Biochemist: The target is a bacterial response regulator receiver protein, with this sequence: MKILIVEDDFASRKLMENLLKEFGDYDSVVDGEEALQAFRISLEDKTPYDLICLDIMLPKLDGQTVLREVRRIEEERGILGLDGAKVIMTTALGDAVNVMTAFRSQCEGYIQKPITKEKLVSMMLDLGLLAH

The starting binder is this nanobody: QVQLVESGGGLVQPGGSLRLSCAASGFILGIYFMGWYRQAPGKQRELVARFFSGGSTDYADSVKGRFTISGDNAKNTVYLQMNSLKPEDTAVYYCNAFVNTGGGYDYGVLYWGQGTQVTVSS

Structure prediction before any mutation:
């Protein structure tokens, strides 16, 4: 499994790296512009990400903008529906309904920080990224 | 595992109407919202409408005034009444649901149905 971690907070980013490293290779980026650059490169190199863990609150381009652009880039490449990268949104913000109301582009899940191994494993199982 | 079952798609003439329904089943502690997206050939899925558990609704600009979403929280079911259909409404319509499967308000999964075809013939 190839994973992109998009997180500007150092402590949160290191936590995510430590939790996810046992499930696959990962890249970590700190803003929305780097996220899109990494994503485009992965498609050009034919080594697409299976999972993107995307912070909603990012410098430069916010997580909603990044998600919209990821889906647009996939569309340009004919990658549609459930064939694209699985995107899990993460945030320190509470109230999943209020947060997800602003999201109109396709994503696969939502986890409020702090991220735990239990939440990540449960999410990956729910998304079919892990087998029983 | 949560499953979504759509029904009500079909072929209709321009100006016609269809009513879609979608029921969620499986291990569900709660549904935050249910909704409809649509996918035209070669395009990503776009939001059509959402029904929130509190009763509020959300629509794409392109369907506002023509489509009406409603829900039955007791049945975990959402309905989409589509009136004044146009050829540009032709797409596969997917139900989705943002579901609490045990993580509370700090965790949610979006499930998708298999889709139902809506064709507005010229």
């Amino acid at each position: 499994m190839k994973i992109l971690i998009v997180e500007d907070d150092f402590a949160s980013r290191k936590l995510m790296e430590n939790l996810l490293k046992e499930f696959g290779d990962y890249d970590s980026v700190v803003d929305g512009e780097e996220a899109l650059q990494a994503f485009r490169i992965s498609l050009e190199d034919k080594t697409p990400y299976d999972l993107i863990c995307l912070d909603i609150m990012l410098p430069k381009l916010d997580g909603q903008t990044v998600l919209r652009e990821v889906r647009r880039i996939e569309e340009e490449r004919g990658i549609l529906g459930l064939d694209g990268a699985k995107v899990i949104m993460t945030t320190a913000l509470g109230d999943a309904v209020n947060v997800m109301t602003a999201f109109r582009s396709q994503c696969e899940g939502y986890i409020q920080k702090p991220i735990t191994k239990e939440k990540l494993v449960s999410m990956m199982l729910d998304l079919g990224l892990l087998a029983h | 595992q949560v499953q979504l079952v759509e029904s009500g798609g079909g072929l209709v003439q321009p100006g016609g109407s269809l009513r879609l329904s979608c029921a969620a089943s499986g291990f569900i502690l709660g549904i935050y919202f249910m909704g409809w997206y649509r996918q035209a050939p070669g395009k990503q899925r776009e939001l059509v409408a959402r029904f929130f558990s509190g009763g509020s609704t959300d629509y794409a600009d392109s369907v506002k005034g023509r489509f009406t979403i409603s829900g039955d929280n007791a049945k975990n079911t959402v309905y989409l009444q589509m009136n004044s259909l146009k050829p540009e409404d032709t797409a596969v319509y997917y139900c989705n649901a943002f579901v609490n499967t045990g993580g509370g308000y700090d965790y949610g999964v979006l499930y998708w149905g298999q889709g139902t075809q809506v064709t507005v013939s010229s």

Structural biologist: All the structures and outcomes here are computed rather than measured, from predictions of the binding interface.

Biochemist: Numbering sequentially along each chain, what does Arg50→Lys + Asp58→Thr + Phe98→Gln + Asp106→Glu do to the binder?

Structural biologist: It is far less likely to bind, by the model. Originally, Arg50 hydrogen-bonds to the target's backbone, Phe98 rests against target Ala96, Met100 and Tyr110, and Asp58 and Asp106 form salt bridges with target Arg104 and Lys119. The variant cannot be placed reliably, so no single mutation takes the blame.

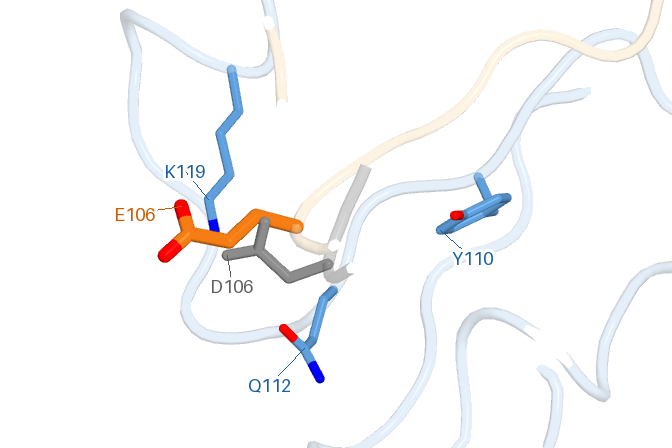
Asp106→Glu near target Tyr110, Gln112 and Lys119, with the old side chain gray, the new one orange and target residues blue. Dashes in these pictures mark polar contacts in a single prediction; the description keeps to bonds found in a majority of the models.

Biochemist: And Phe33→Tyr + Phe52→Tyr + Tyr107→Asn + Gly108→Trp, again from the start?

Structural biologist: The modelled interface deteriorates sharply, leaving no dependable pose. Beforehand, the phenylalanines cover target Val97, Met100 and Thr101, Tyr107 lies along the target helix bearing Lys119 and Met123, and Gly108 pairs backbones with target Tyr110. Tryptophan might crowd that pairing, but its effect isn't isolated.

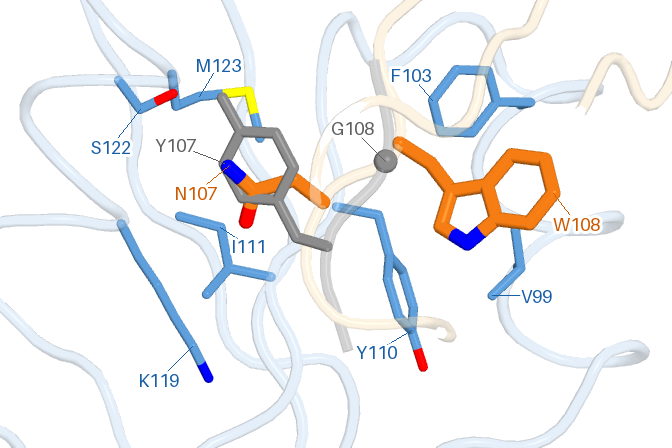
Tyr107→Asn + Gly108→Trp, with target residues including Phe103, Tyr110, Lys119 and Met123.

Biochemist: What about Gly104→Asp alone?

Structural biologist: That is expected to hurt. Neither residue at this CDR3 position touches the target steadily, and binder Trp112 even gains a contact with target Leu82, so the contacts don't explain it.

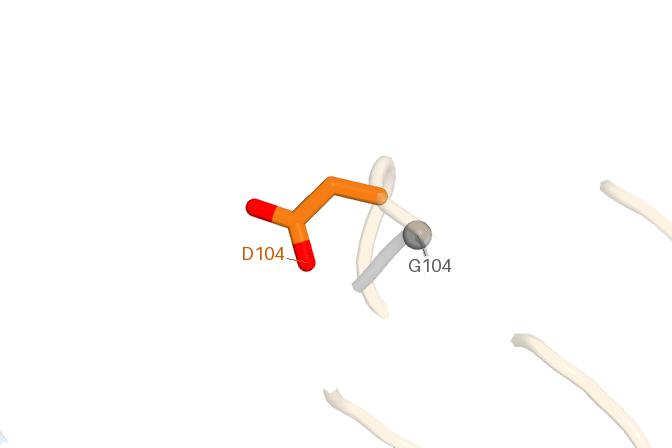
Gly104→Asp, with no target residue close enough to draw.

Biochemist: And Asn100→Asp?

Structural biologist: The modelled interaction gets weaker, so the starting design remains the current lead. This CDR3 position also lacks a stable target contact before and after, leaving the cause unclear.

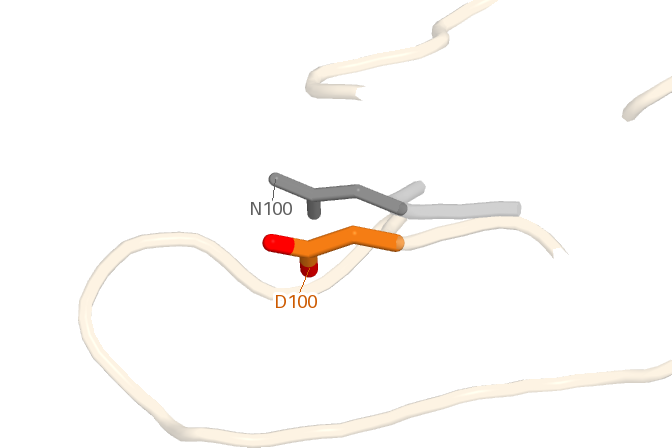
Asn100→Asp, with no target residue near enough to show.

Biochemist: What happens with Phe33→Val + Asp58→Glu + Asn100→Asp + Gly104→Asp?

Structural biologist: The modelled interface improves, and this becomes the current lead. The pose shifts. In CDR1, Val33 meets target Phe103, where Phe33 met target Met100, and binder Tyr32 moves from target Val97 to Val99. In CDR2, Arg50 gains target Phe103, Phe52 trades target Val97 for Met100, and Glu58 keeps the salt bridge to target Arg104. The new aspartates make no steady contact. The smaller valine may let the binder settle differently, but all four mutations share the credit.

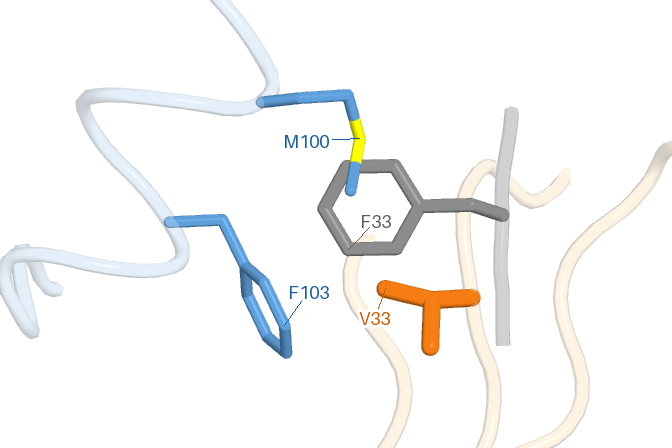
Phe33→Val beside target Met100 and Phe103.

Biochemist: From there, how does Tyr32→Gln fare?

Structural biologist: It is expected to hurt badly. Tyrosine leans on target Val99, whereas glutamine touches target Met100 and hydrogen-bonds to target Tyr110. Binder Phe98 shifts off target Val99, and binder Arg50 loses target Phe103. A polar amide may suit this greasy patch poorly, despite its hydrogen bond.

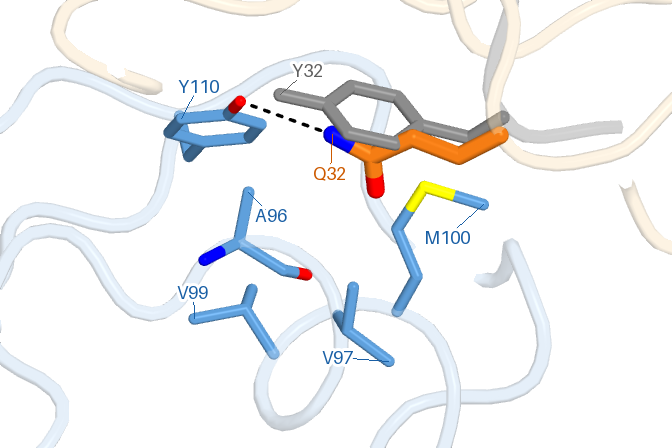
Tyr32→Gln among target Ala96, Val97, Val99, Met100 and Tyr110.

Biochemist: What about Glu58→Pro?

Structural biologist: Binding becomes much less likely, by the model, and no trustworthy pose emerges. Proline cannot replace glutamate's salt bridge to target Arg104, and its ring may also distort the binder's backbone.

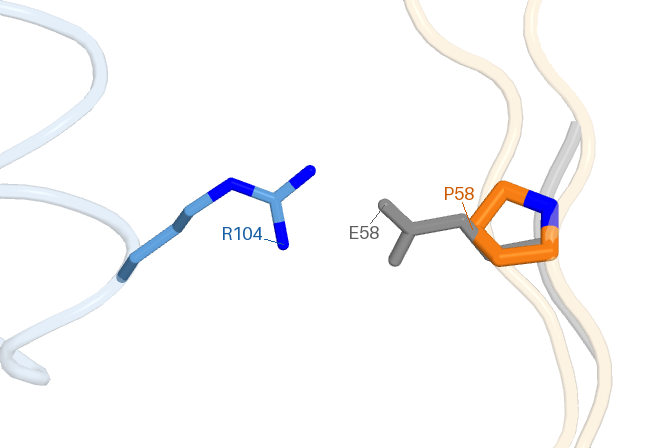
Glu58→Pro laid onto the earlier design's pose, beside target Arg104.

Biochemist: And Thr101→Arg?

Structural biologist: The modelled interaction gets stronger, and Arg101 joins the current lead. Threonine has no steady partner, but arginine reaches from CDR3 to form a hydrogen bond with target Ser122 and a salt bridge with target Asp126. Its length and positive charge seem well matched to that helix.

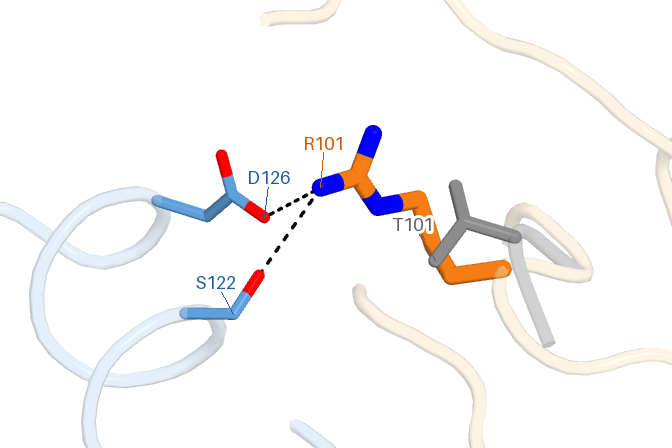
Thr101→Arg with target Ser122 and Asp126.

Biochemist: What does Glu58→Thr + Phe98→Tyr + Tyr105→Trp + Leu110→Phe do?

Structural biologist: The modelled interface deteriorates greatly, and the binder's placement becomes uncertain. In the current lead, Phe98 and Leu110 both touch target Phe103, while Tyr105 covers target Gly94, Asp95, Ala96 and Val99. Enlarging all three may overfill the interface, and the charge pairing with target Arg104 goes too.

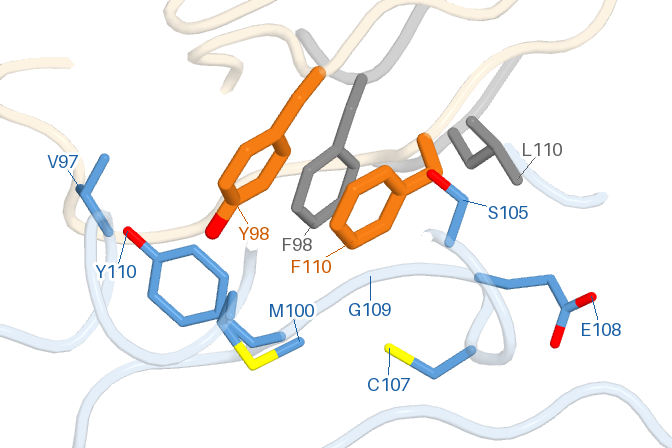
Leu110→Phe + Phe98→Tyr, with target residues including Met100, Cys107, Glu108 and Tyr110.

Biochemist: How about Arg50→Phe?

Structural biologist: It is expected to hurt. Arginine touches target Phe103 but sits near the like-charged target Arg104. Phenylalanine contacts both and removes that repulsion, yet binder Phe52 loses target Arg104, and binder Tyr111 no longer nestles against target Asp126. Those losses may outweigh the gains.

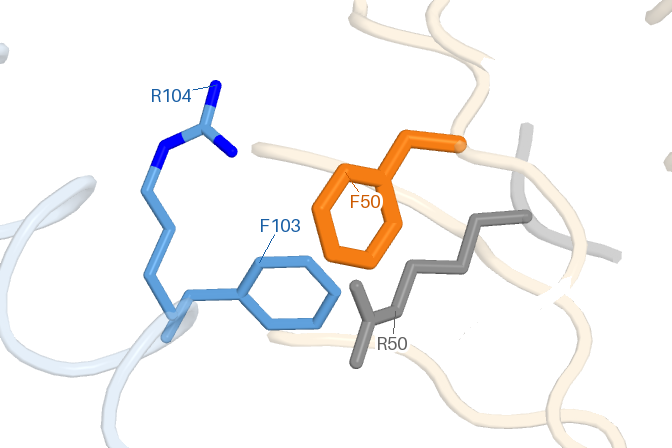
Arg50→Phe beside target Phe103 and Arg104.

Biochemist: And Tyr32→Leu + Phe98→Leu + Tyr107→Leu + Val109→Gly?

Structural biologist: That design is less likely to bind, by the model. Leu98 keeps target Phe103 but loses target Val99 and Cys107. Gly109 only grazes target Met123, which valine rested against, and Leu32 only brushes the patch around target Val99. Leu107 holds target Ile111 and Lys119 and adds Met123, but thinner packing overall is a plausible cause.

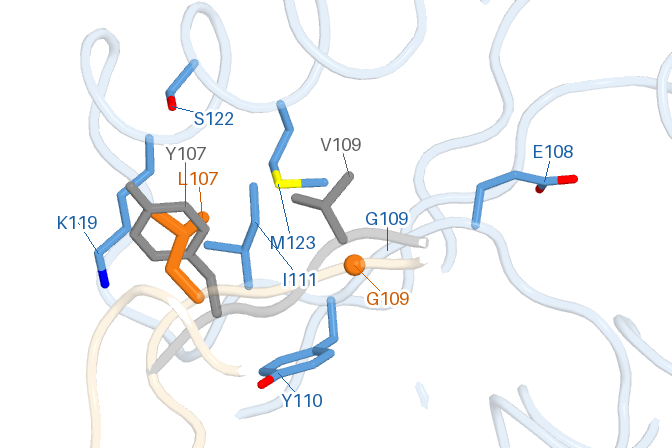
Tyr107→Leu + Val109→Gly, with target residues including Tyr110, Ile111, Lys119 and Met123.

Biochemist: What does Arg50→Leu give?

Structural biologist: A weaker modelled interaction. Leucine retains the contact with target Phe103, but binder Val33 loses target Met100, and binder Phe52 again loses target Arg104. Both hydrophobic replacements fall short, suggesting that arginine helps its neighbours stay in position.

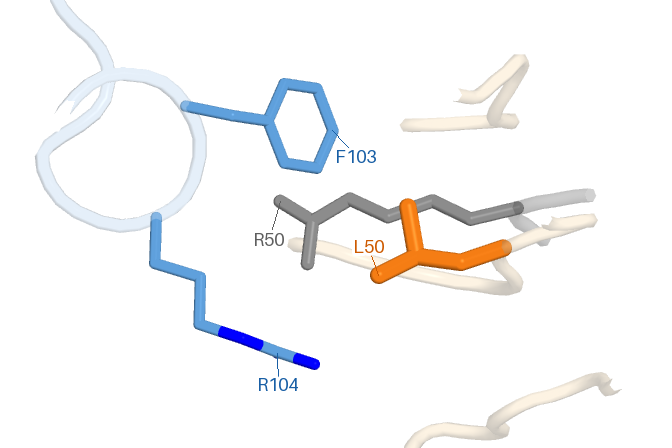
Arg50→Leu beside target Phe103 and Arg104.

Biochemist: What about Tyr32→Leu by itself?

Structural biologist: The modelled interface improves, making this the current lead. The side chain's contact moves from target Val99 to Met100, and binder Asp100 gains a hydrogen bond to target Tyr110. Glutamine reaches that methionine too, so being compact and nonpolar is probably what counts. The earlier design containing Leu32 presumably suffers from its accompanying mutations.

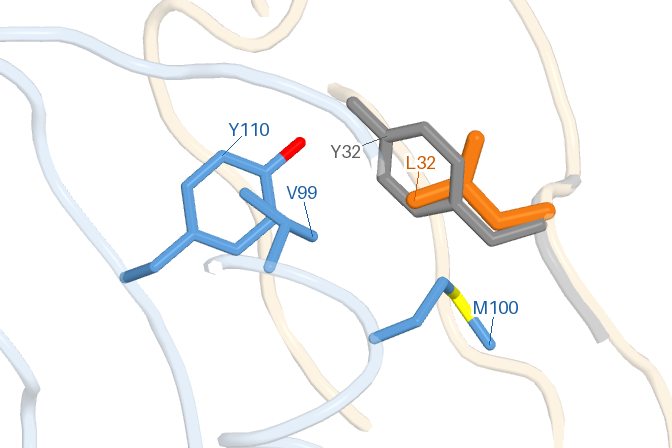
Tyr32→Leu with target Val99, Met100 and Tyr110.

Biochemist: How does Glu58→Val + Tyr105→Val + Asp106→Ser + Gly108→Leu compare?

Structural biologist: The modelled interaction gets much weaker. Val58 and Ser106 give up the salt bridges to target Arg104 and Lys119, and Val105 loses target Gly94 and Ala96. The backbone hydrogen bonds to target Gln112 and Tyr110 survive, and Leu108 adds contact with target Val99 and Tyr110, apparently too little to compensate.

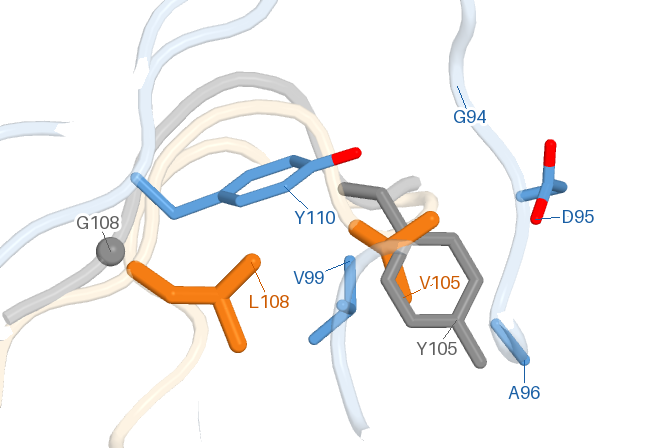
Tyr105→Val + Gly108→Leu near target Gly94, Asp95, Ala96, Val99 and Tyr110.

Biochemist: And Tyr107→Gly?

Structural biologist: That is expected to hurt severely. Tyrosine lies across target Ile111, Lys119 and Met123, while glycine hardly reaches the surface. Binder Asp100 also loses its hydrogen bond to target Tyr110. Removing the ring probably leaves a gap and loosens CDR3.

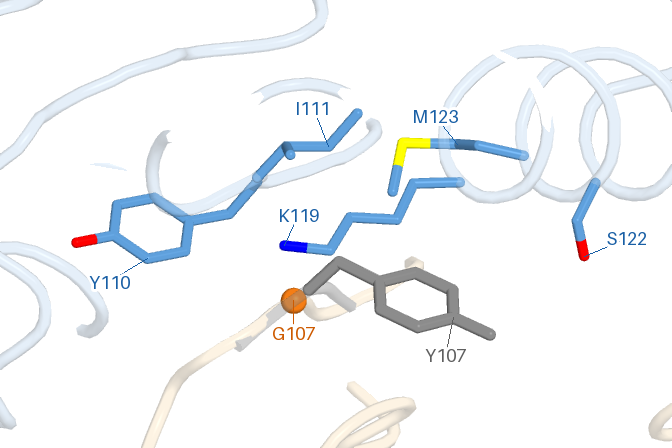
Tyr107→Gly with target Tyr110, Ile111, Lys119, Ser122 and Met123.

Biochemist: What about Leu32→Met + Phe52→Met + Asp100→Asn + Tyr111→Phe?

Structural biologist: The modelled interface deteriorates. Met32 touches target Val99 instead of Met100, and Met52 only skims target Met100 and Arg104, which the ring covered. Asn100 and Phe111 lose the hydrogen bonds to target Tyr110 and Asp126, respectively. Any of these could contribute.

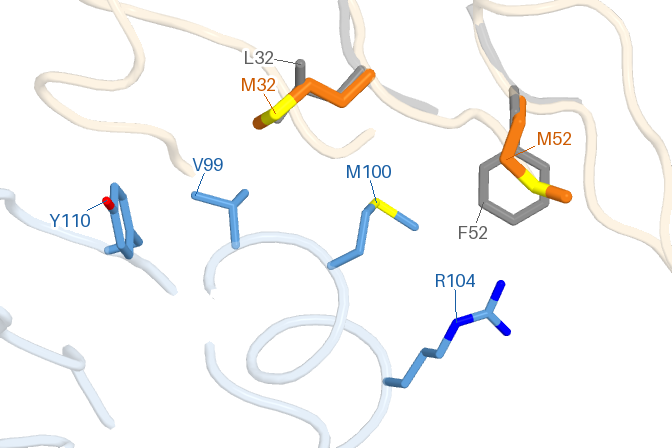
Leu32→Met + Phe52→Met near target Val99, Met100, Arg104 and Tyr110.

Biochemist: Which design is best overall?

Structural biologist: The one carrying Tyr32→Leu + Phe33→Val + Asp58→Glu + Asn100→Asp + Thr101→Arg + Gly104→Asp. By the model, it is far more likely to bind than the start, and its interface is predicted with confidence. Its sequence is: QVQLVESGGGLVQPGGSLRLSCAASGFILGILVMGWYRQAPGKQRELVARFFSGGSTEYADSVKGRFTISGDNAKNTVYLQMNSLKPEDTAVYYCNAFVDRGGDYDYGVLYWGQGTQVTVSS

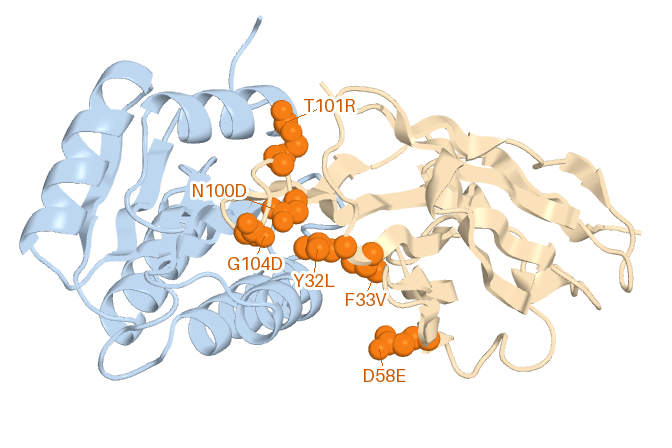
The whole final complex, with the target pale blue, the binder pale orange and side chains that differ from the start as orange spheres.

Biochemist: So what does this target want from a binder?

Structural biologist: The predictions favor nonpolar cover over target Val99, Met100 and Phe103, supplied by the binder's compact Leu32 and Val33 together with Phe52, Phe98 and Leu110. They favor a CDR3 whose residues 106, 108 and 110 pair backbones with target Gln112, Tyr110 and Glu108, with a substantial side chain such as Tyr107 over target Ile111 and Met123.

Around that core, they favor complementary charges: binder Glu58, Arg101 and Asp106 facing target Arg104, Asp126 and Lys119, respectively. Binder Asp100 and Tyr111 add hydrogen bonds, though the aspartates at binder positions 100 and 104 appear as an improvement only within a combination.

On the binder, the predictions argue against glutamine at 32, proline at 58, glycine at 107, and replacing Arg50 with leucine or phenylalanine, despite its like-charged neighbour. Less directly, the combined mutations caution against dropping salt bridges, or enlarging or shrinking several core side chains at once.